A proline near the start of a helix, flanked by aspartates and alanines, marks the binding site on this DUF3253 domain-containing protein from an unclassified Salinisphaera. The binder is a nanobody, with three variable loops called CDR1, CDR2 and CDR3. All structures here are predicted, and each effect is judged from the modelled interface, with nothing measured.

Target: MSRLEDADPIIAAIRRLTGSRGPDRTCCPSEVARRVAADDWRSAMSAVRAAAVTLACRGEIDICRGGLTLDPEAPLRGPIRLRRRGC

Starting nanobody: QVQLVESGGGSVQAGGSLRLSCAASGQISSSMVFGWFRQAPGKEREGVAALMRSIGFTYYADSVKGRFTVSLDNAKNTVYLQMNSLKPEDTALYYCAATRIIRGFADRPESYDYWGQGTQVTVSA

Modelled complex:
């Protein structure tokens, strides 16, 4: 885990929300965005998606659509869900 | 618009404690990020601590972990920095900062839109 990520509130928000949901439930990026930007949540969506890609590339979460895990290194088009990687 | 006013600075002997206050007014929300920064003469402003209430986020610089605590009194919209076990190297002008939408790391001055005037902390050996 990078020391710089300790200072990133959006990464912290994703970890917290996916952690509370556990590996069997997902959350959407807009739930994270609403926590970090309240009424201005749409302005935070691109940053939330970028942070989710970072975490997924590092194996901390999965990015999903329709129950399928997406490749976080591929372009993410359309709606996605976030899930803590289970064991 | 958000206005920030710091207070609580002063002089203290090494090993002592101080509590800084930052009264925030204007449009405040639980998703705002508050940060404490410090700047010693001739040095760059550095992040010390940060807080976002909506997600329970806190950040501390390695140099202050275990000694400083950031907190928020939501009813008073006042952010505190409790500084214990103070060292001479903690001597600096301390600033409160805030932003409505974080766009980067909480320890970076560029991430913050609103700044207080600063309050001086001097720690003598």

Numbering runs sequentially along each chain, without an antibody scheme. Swaps are always in the nanobody, and the residues they contact belong to the target. Each mutant is built on and compared with the current lead, initially the starting sequence.

The first mutant is Gly56Leu, in CDR2, where the glycine backbone hydrogen-bonds to Arg16. Predicted binding is essentially unchanged, and the swap is not kept. Leucine packs against Arg16 but the hydrogen bond goes, apparently an even trade.

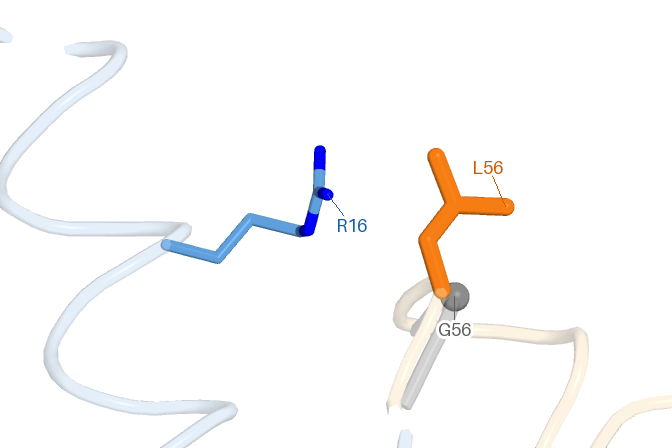
Gly56Leu beside Arg16, with the old side chain gray, the new one orange and target residues blue. These views use one predicted model apiece and draw its polar contacts as dashes; some don't hold up in repeat predictions, and the text doesn't count them.

Ile102Leu alters a CDR3 residue that rests on Pro9. The modelled interaction gets weaker. Leucine still reaches the proline, but the binder's Ala106 shifts its packing from Pro9 to Ala7, and its Asp107 leaves Ala7. Moving the side-chain branch away from the backbone seems to disturb the loop.

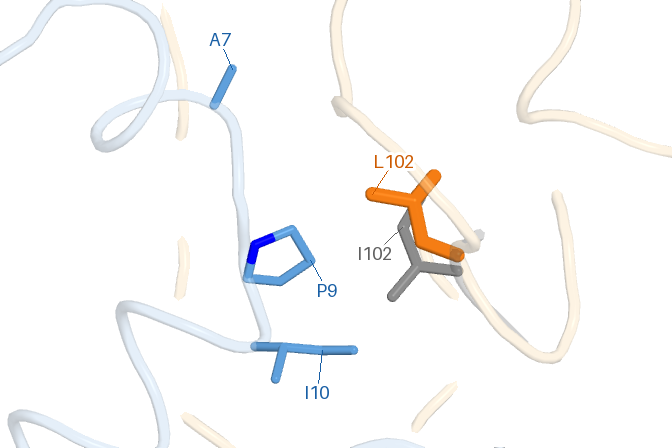
Ile102Leu with the target's Ala7, Pro9 and Ile10.

Arg103Leu and Asp107Ser come together in CDR3, where the arginine grazes Ser43 and the aspartate packs on Ala7. Predicted binding is improved, and this mutant becomes the current lead. Leu103 packs on Ala44, while Ser107 only brushes Ala7. A nonpolar side chain plausibly suits this alanine-rich patch better than a charged one, though either swap could be responsible.

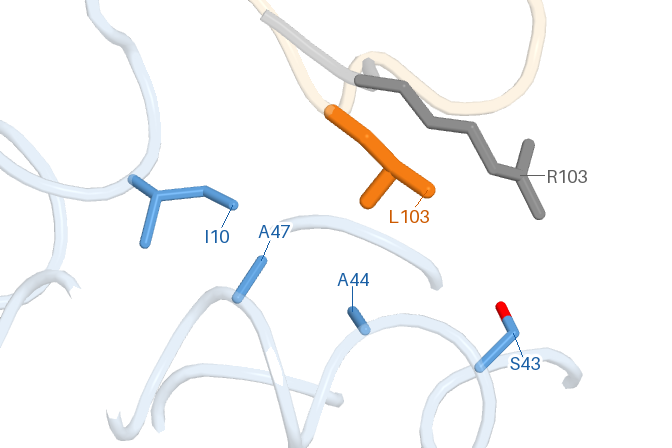
Arg103Leu with the target's Ile10, Ser43, Ala44 and Ala47.

Ser54Tyr replaces a CDR2 hydrogen bond donor to the Arg35 backbone, and Phe105Gly removes a CDR3 ring lying against Leu4, Ala7 and Asp8. The pair is computed to be strongly unfavorable, with no reliable placement of the binder. Tyrosine may be too long for the serine's bond, or glycine may loosen the loop.

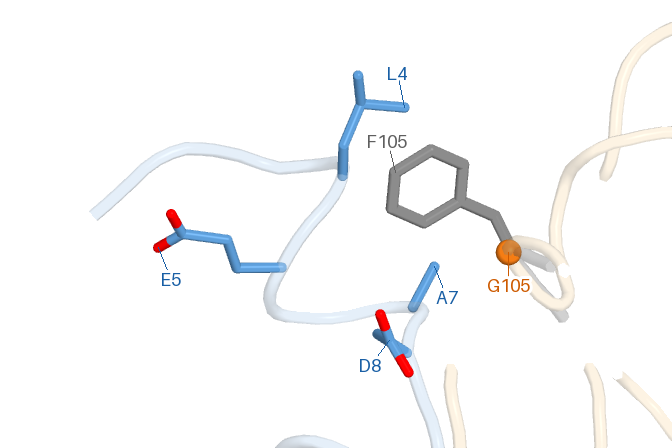
Phe105Gly with the target's Leu4, Glu5, Ala7 and Asp8.

The next mutant combines Tyr59Leu, at a CDR2 contact with Ala7, and Phe105Tyr, at the ring beside Leu4, Ala7 and Asp8. Predicted binding is greatly reduced. The complex is too uncertain to show whether losing one ring or adding a hydroxyl to the other matters more.

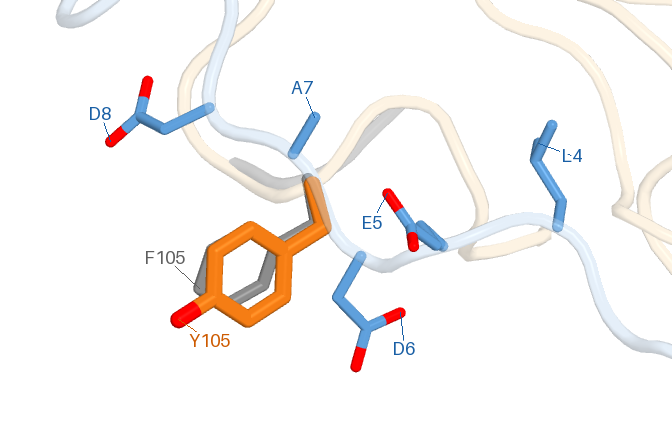
Phe105Tyr with the target's Leu4 through Asp8.

In CDR2, Ile55Leu changes a residue that packs among Pro9, Ala12, Ala13 and Arg35 and hydrogen-bonds to Arg16 through its backbone. The modelled interaction gets much weaker. Leucine touches Ala12, Ala13 and Arg16 but loses Pro9, Arg35 and the hydrogen bond. This spot between helices probably prefers a beta-branched residue, one that forks right next to the backbone.

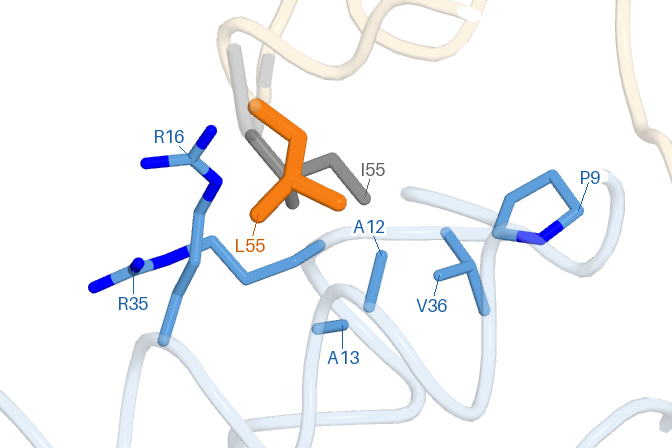
Ile55Leu with the target's Pro9, Ala12, Ala13, Arg16, Arg35 and Val36.

Met52Asp puts a charge where CDR2 touches Pro9 and Val36, while Phe105Trp enlarges the ring against Leu4, Ala7 and Asp8. Together they are predicted to be very harmful, and no dependable binding arrangement emerges. A carboxylate against nonpolar groups could be costly, as could the added bulk.

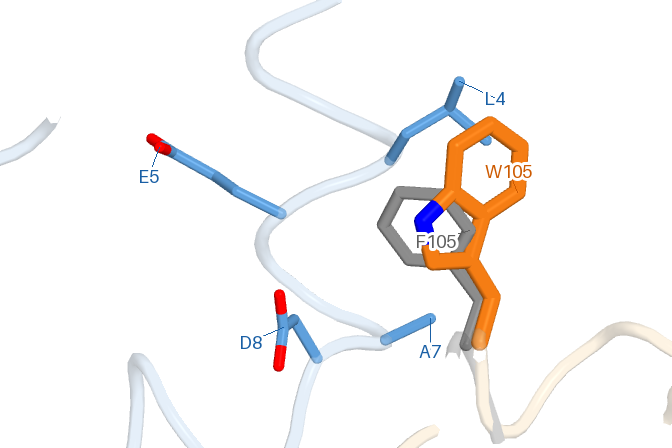
Phe105Trp, laid onto the earlier design's pose, with the target's Leu4, Glu5, Ala7 and Asp8.

Ile102Glu returns to the CDR3 contact with Pro9. Predicted binding falls sharply, and the model cannot place the binder with confidence. The likely reason is that glutamate replaces a hydrophobic contact with a negative charge on a surface already carrying aspartates.

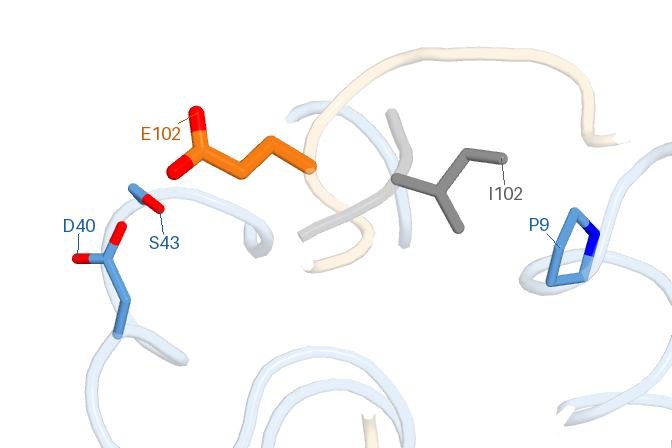
Ile102Glu with the target's Pro9, Asp40 and Ser43.

Tyr59Phe and Ile102Val trim the residues lying on Ala7 and Pro9, respectively. The pair is predicted to be harmless, but offers no clear gain and is set aside. Both contacts survive; elsewhere, the binder's Asp62 gains a contact with Ser2 and its Ile55 loses Pro9. Keeping the ring at 59 and the beta branch at 102 appears sufficient.

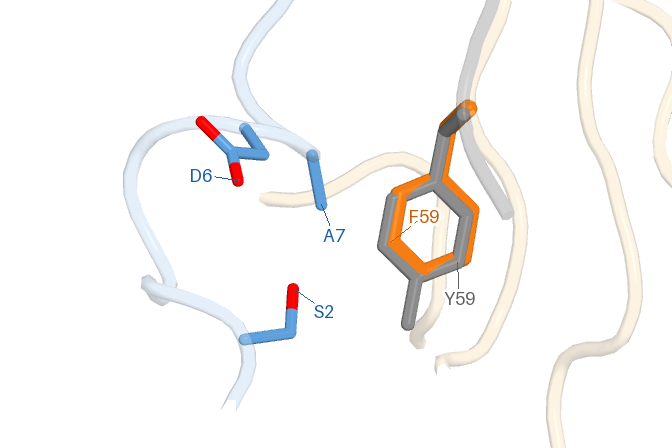
Tyr59Phe with the target's Ser2, Asp6 and Ala7.

Met52Val shortens the side chain on Pro9 and Val36, and Tyr59His changes the ring on Ala7. This combination is computed to be highly unfavorable and leaves the binder's position uncertain. Valine may lack reach, or histidine may be too polar, but the two cannot be separated.

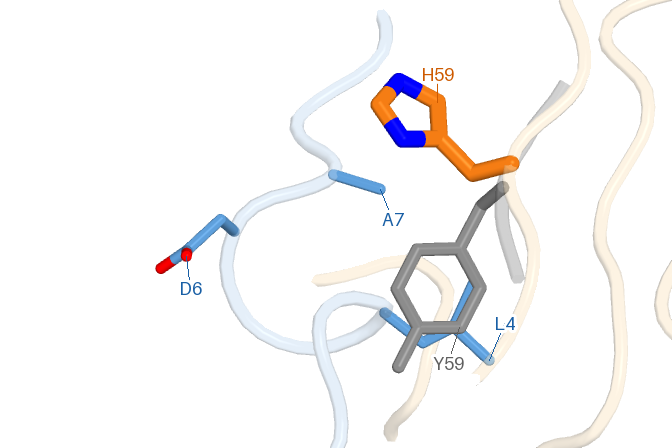
Tyr59His with the target's Leu4, Asp6 and Ala7.

Ile101Pro affects a CDR3 residue that lies against Ala37 and Asp40. Predicted binding is reduced. Proline keeps Ala37 but loses Asp40, and its ring may also constrain the loop unhelpfully.

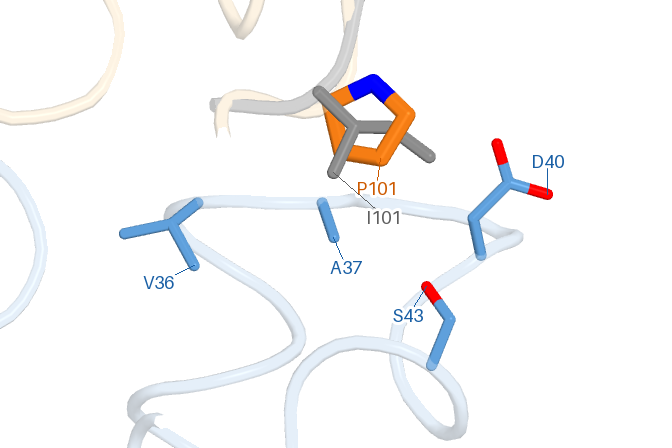
Ile101Pro with the target's Val36, Ala37, Asp40 and Ser43.

Met52Gln exchanges the methionine on Pro9 and Val36 for a polar residue of similar length. The modelled interaction gets stronger, making this the current lead. Glutamine hydrogen-bonds to the Val36 backbone, and the binder's Ile55 now packs on Val36, although its Ile101 loses Asp40. A neutral amide long enough to reach that backbone probably explains the gain.

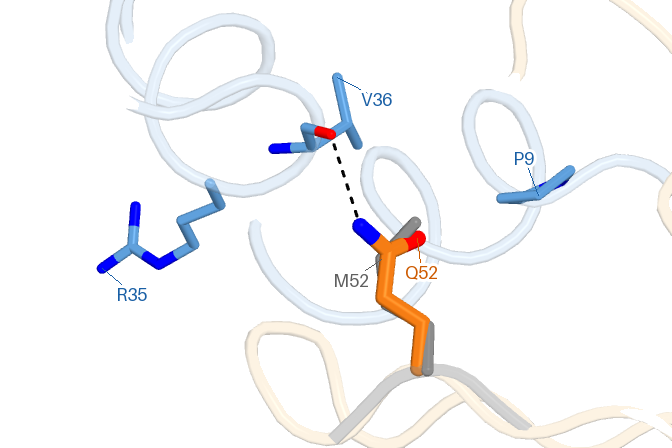
Met52Gln with the target's Pro9, Arg35 and Val36.

Ile55Val shortens the residue now touching Pro9, Ala13, Arg35 and Val36, and Phe105Ser removes the ring from Leu4, Ala7 and Asp8. The pair is predicted to be helpful, and both swaps are carried forward. Val55 exchanges Pro9 for Ala12 and keeps the other contacts, including the backbone bond to Arg16, consistent with a preference for beta branching. Ser105 merely skims Ala7, so the ring is dispensable here, though neither swap can be credited alone.

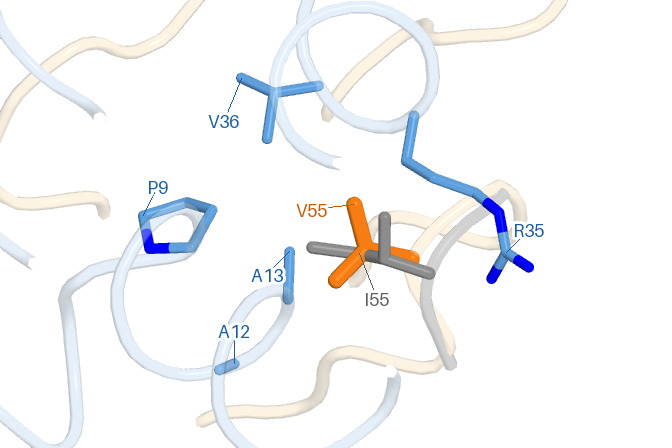
Ile55Val with the target's Pro9, Ala12, Ala13, Arg35 and Val36.

Ser31Ile enlarges a CDR1 contact with Ala37, while Leu103Ala shrinks a side chain now nestled against Ile10, Ala44 and Ala47. Predicted binding drops steeply, with no trustworthy model of the complex. Crowding at 31 and lost packing at 103 are both plausible causes.

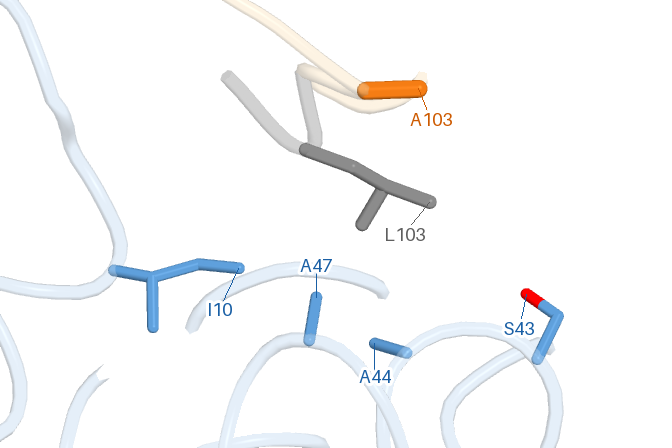
Leu103Ala, laid onto the earlier design's pose, with the target's Ile10, Ser43, Ala44 and Ala47.

Ile102Tyr brings an aromatic ring to the contact with Pro9. The swap is computed to be strongly unfavorable. Tyrosine still packs on the proline and even hydrogen-bonds to the Ala7 backbone, but the binder's Ile101 loses Ala37. The extra bond apparently cannot offset a poorer fit of the loop.

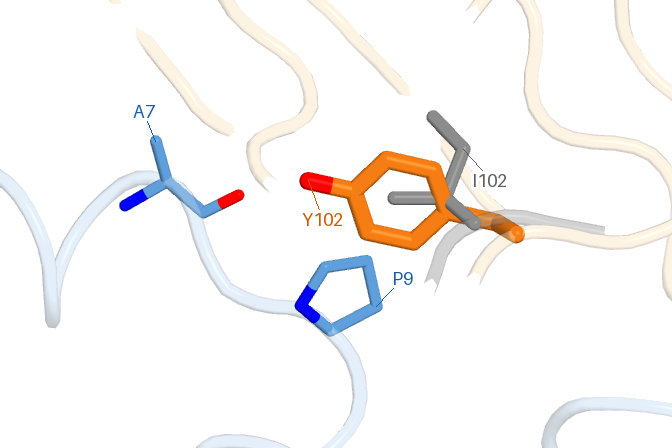
Ile102Tyr with the target's Ala7 and Pro9.

Arg100Lys changes a CDR3 residue that formed a salt bridge with Asp40 in the starting design but now only grazes Val36. Predicted binding stays about the same, and the arginine is retained. Lysine makes the same faint contact, which probably explains the tolerance, although the binder's Asp62 loses a hydrogen bond to Ser2.

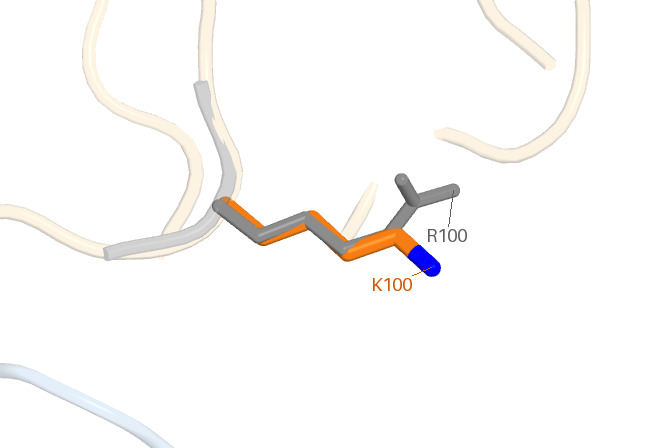
Arg100Lys, with no target residue close enough to be drawn.

Phe57Tyr adds a hydroxyl to the CDR2 ring covering Ala7, Asp8, Pro9 and Ala12, and is paired with Ile102Tyr on Pro9. The modelled interaction becomes far weaker, and the binder finds no convincing position. Since Ile102Tyr alone is predicted to be very harmful, this says little about position 57.

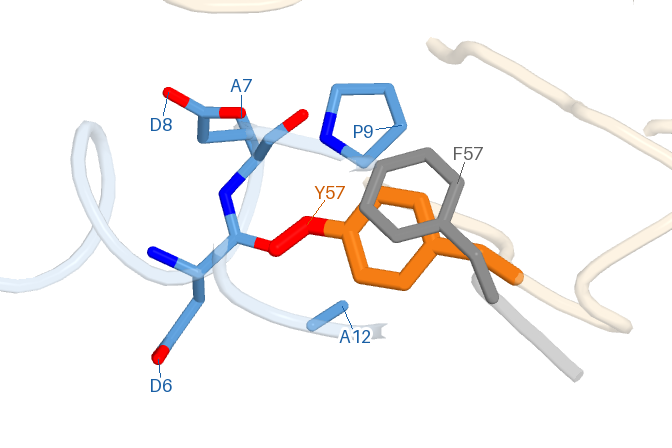
Phe57Tyr with the target's Asp6 through Pro9 and Ala12.

Leu103His and Gly104Tyr alter neighbors in CDR3: the leucine packs on Ile10, Ala44 and Ala47, and the glycine lightly touches Ala7, Asp8 and Pro9. Predicted binding is reduced. His103 only brushes Asp8, Ile10, Ser43 and Ala47, and Tyr104 barely reaches Ala7 and Asp8. Lost hydrophobic packing is a likely cause, though replacing the flexible glycine may contribute.

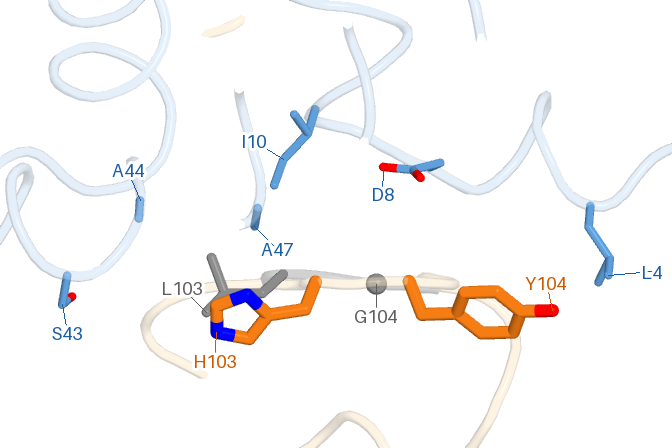
Leu103His and Gly104Tyr with the target's Leu4, Asp8, Ile10, Ser43, Ala44 and Ala47.

The best design overall carries Met52Gln, Ile55Val, Arg103Leu, Phe105Ser and Asp107Ser. Its interface is modelled with confidence, and its predicted binding is much improved over the start.

Final nanobody: QVQLVESGGGSVQAGGSLRLSCAASGQISSSMVFGWFRQAPGKEREGVAALQRSVGFTYYADSVKGRFTVSLDNAKNTVYLQMNSLKPEDTALYYCAATRIILGSASRPESYDYWGQGTQVTVSA

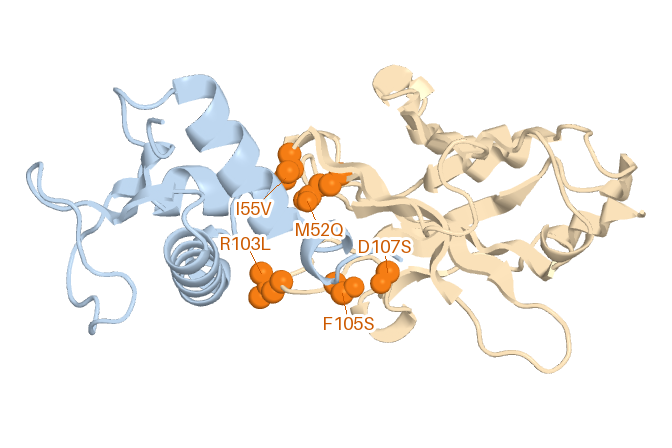
The final complex, with the target pale blue, the binder pale orange and side chains that differ from the start as orange spheres.

Against this target, the predictions favor close nonpolar packing around Pro9, supported by hydrogen bonds involving backbone atoms. Binder positions 55 and 102 suit isoleucine or valine. Position 103 appears to suit leucine against Ile10, Ala44 and Ala47, and position 52 suits glutamine bonding to the Val36 backbone. The best model also keeps Phe57 over Pro9, a tyrosine at 59 (phenylalanine seems tolerated) on Ala7, and Ser31 and Ile101 on Ala37. The binder's Ser54 bonds to Arg35, its backbone at 55 and 56 to Arg16, its Ala106 to Ala7, and its framework residues Tyr60 and Asp62 to the target's N-terminus. Serine suffices at 105 and 107. The predictions disfavor leucine at 55, proline at 101, and leucine, glutamate or tyrosine at 102, where even a similar size or an added hydrogen bond does not make up for a change of shape.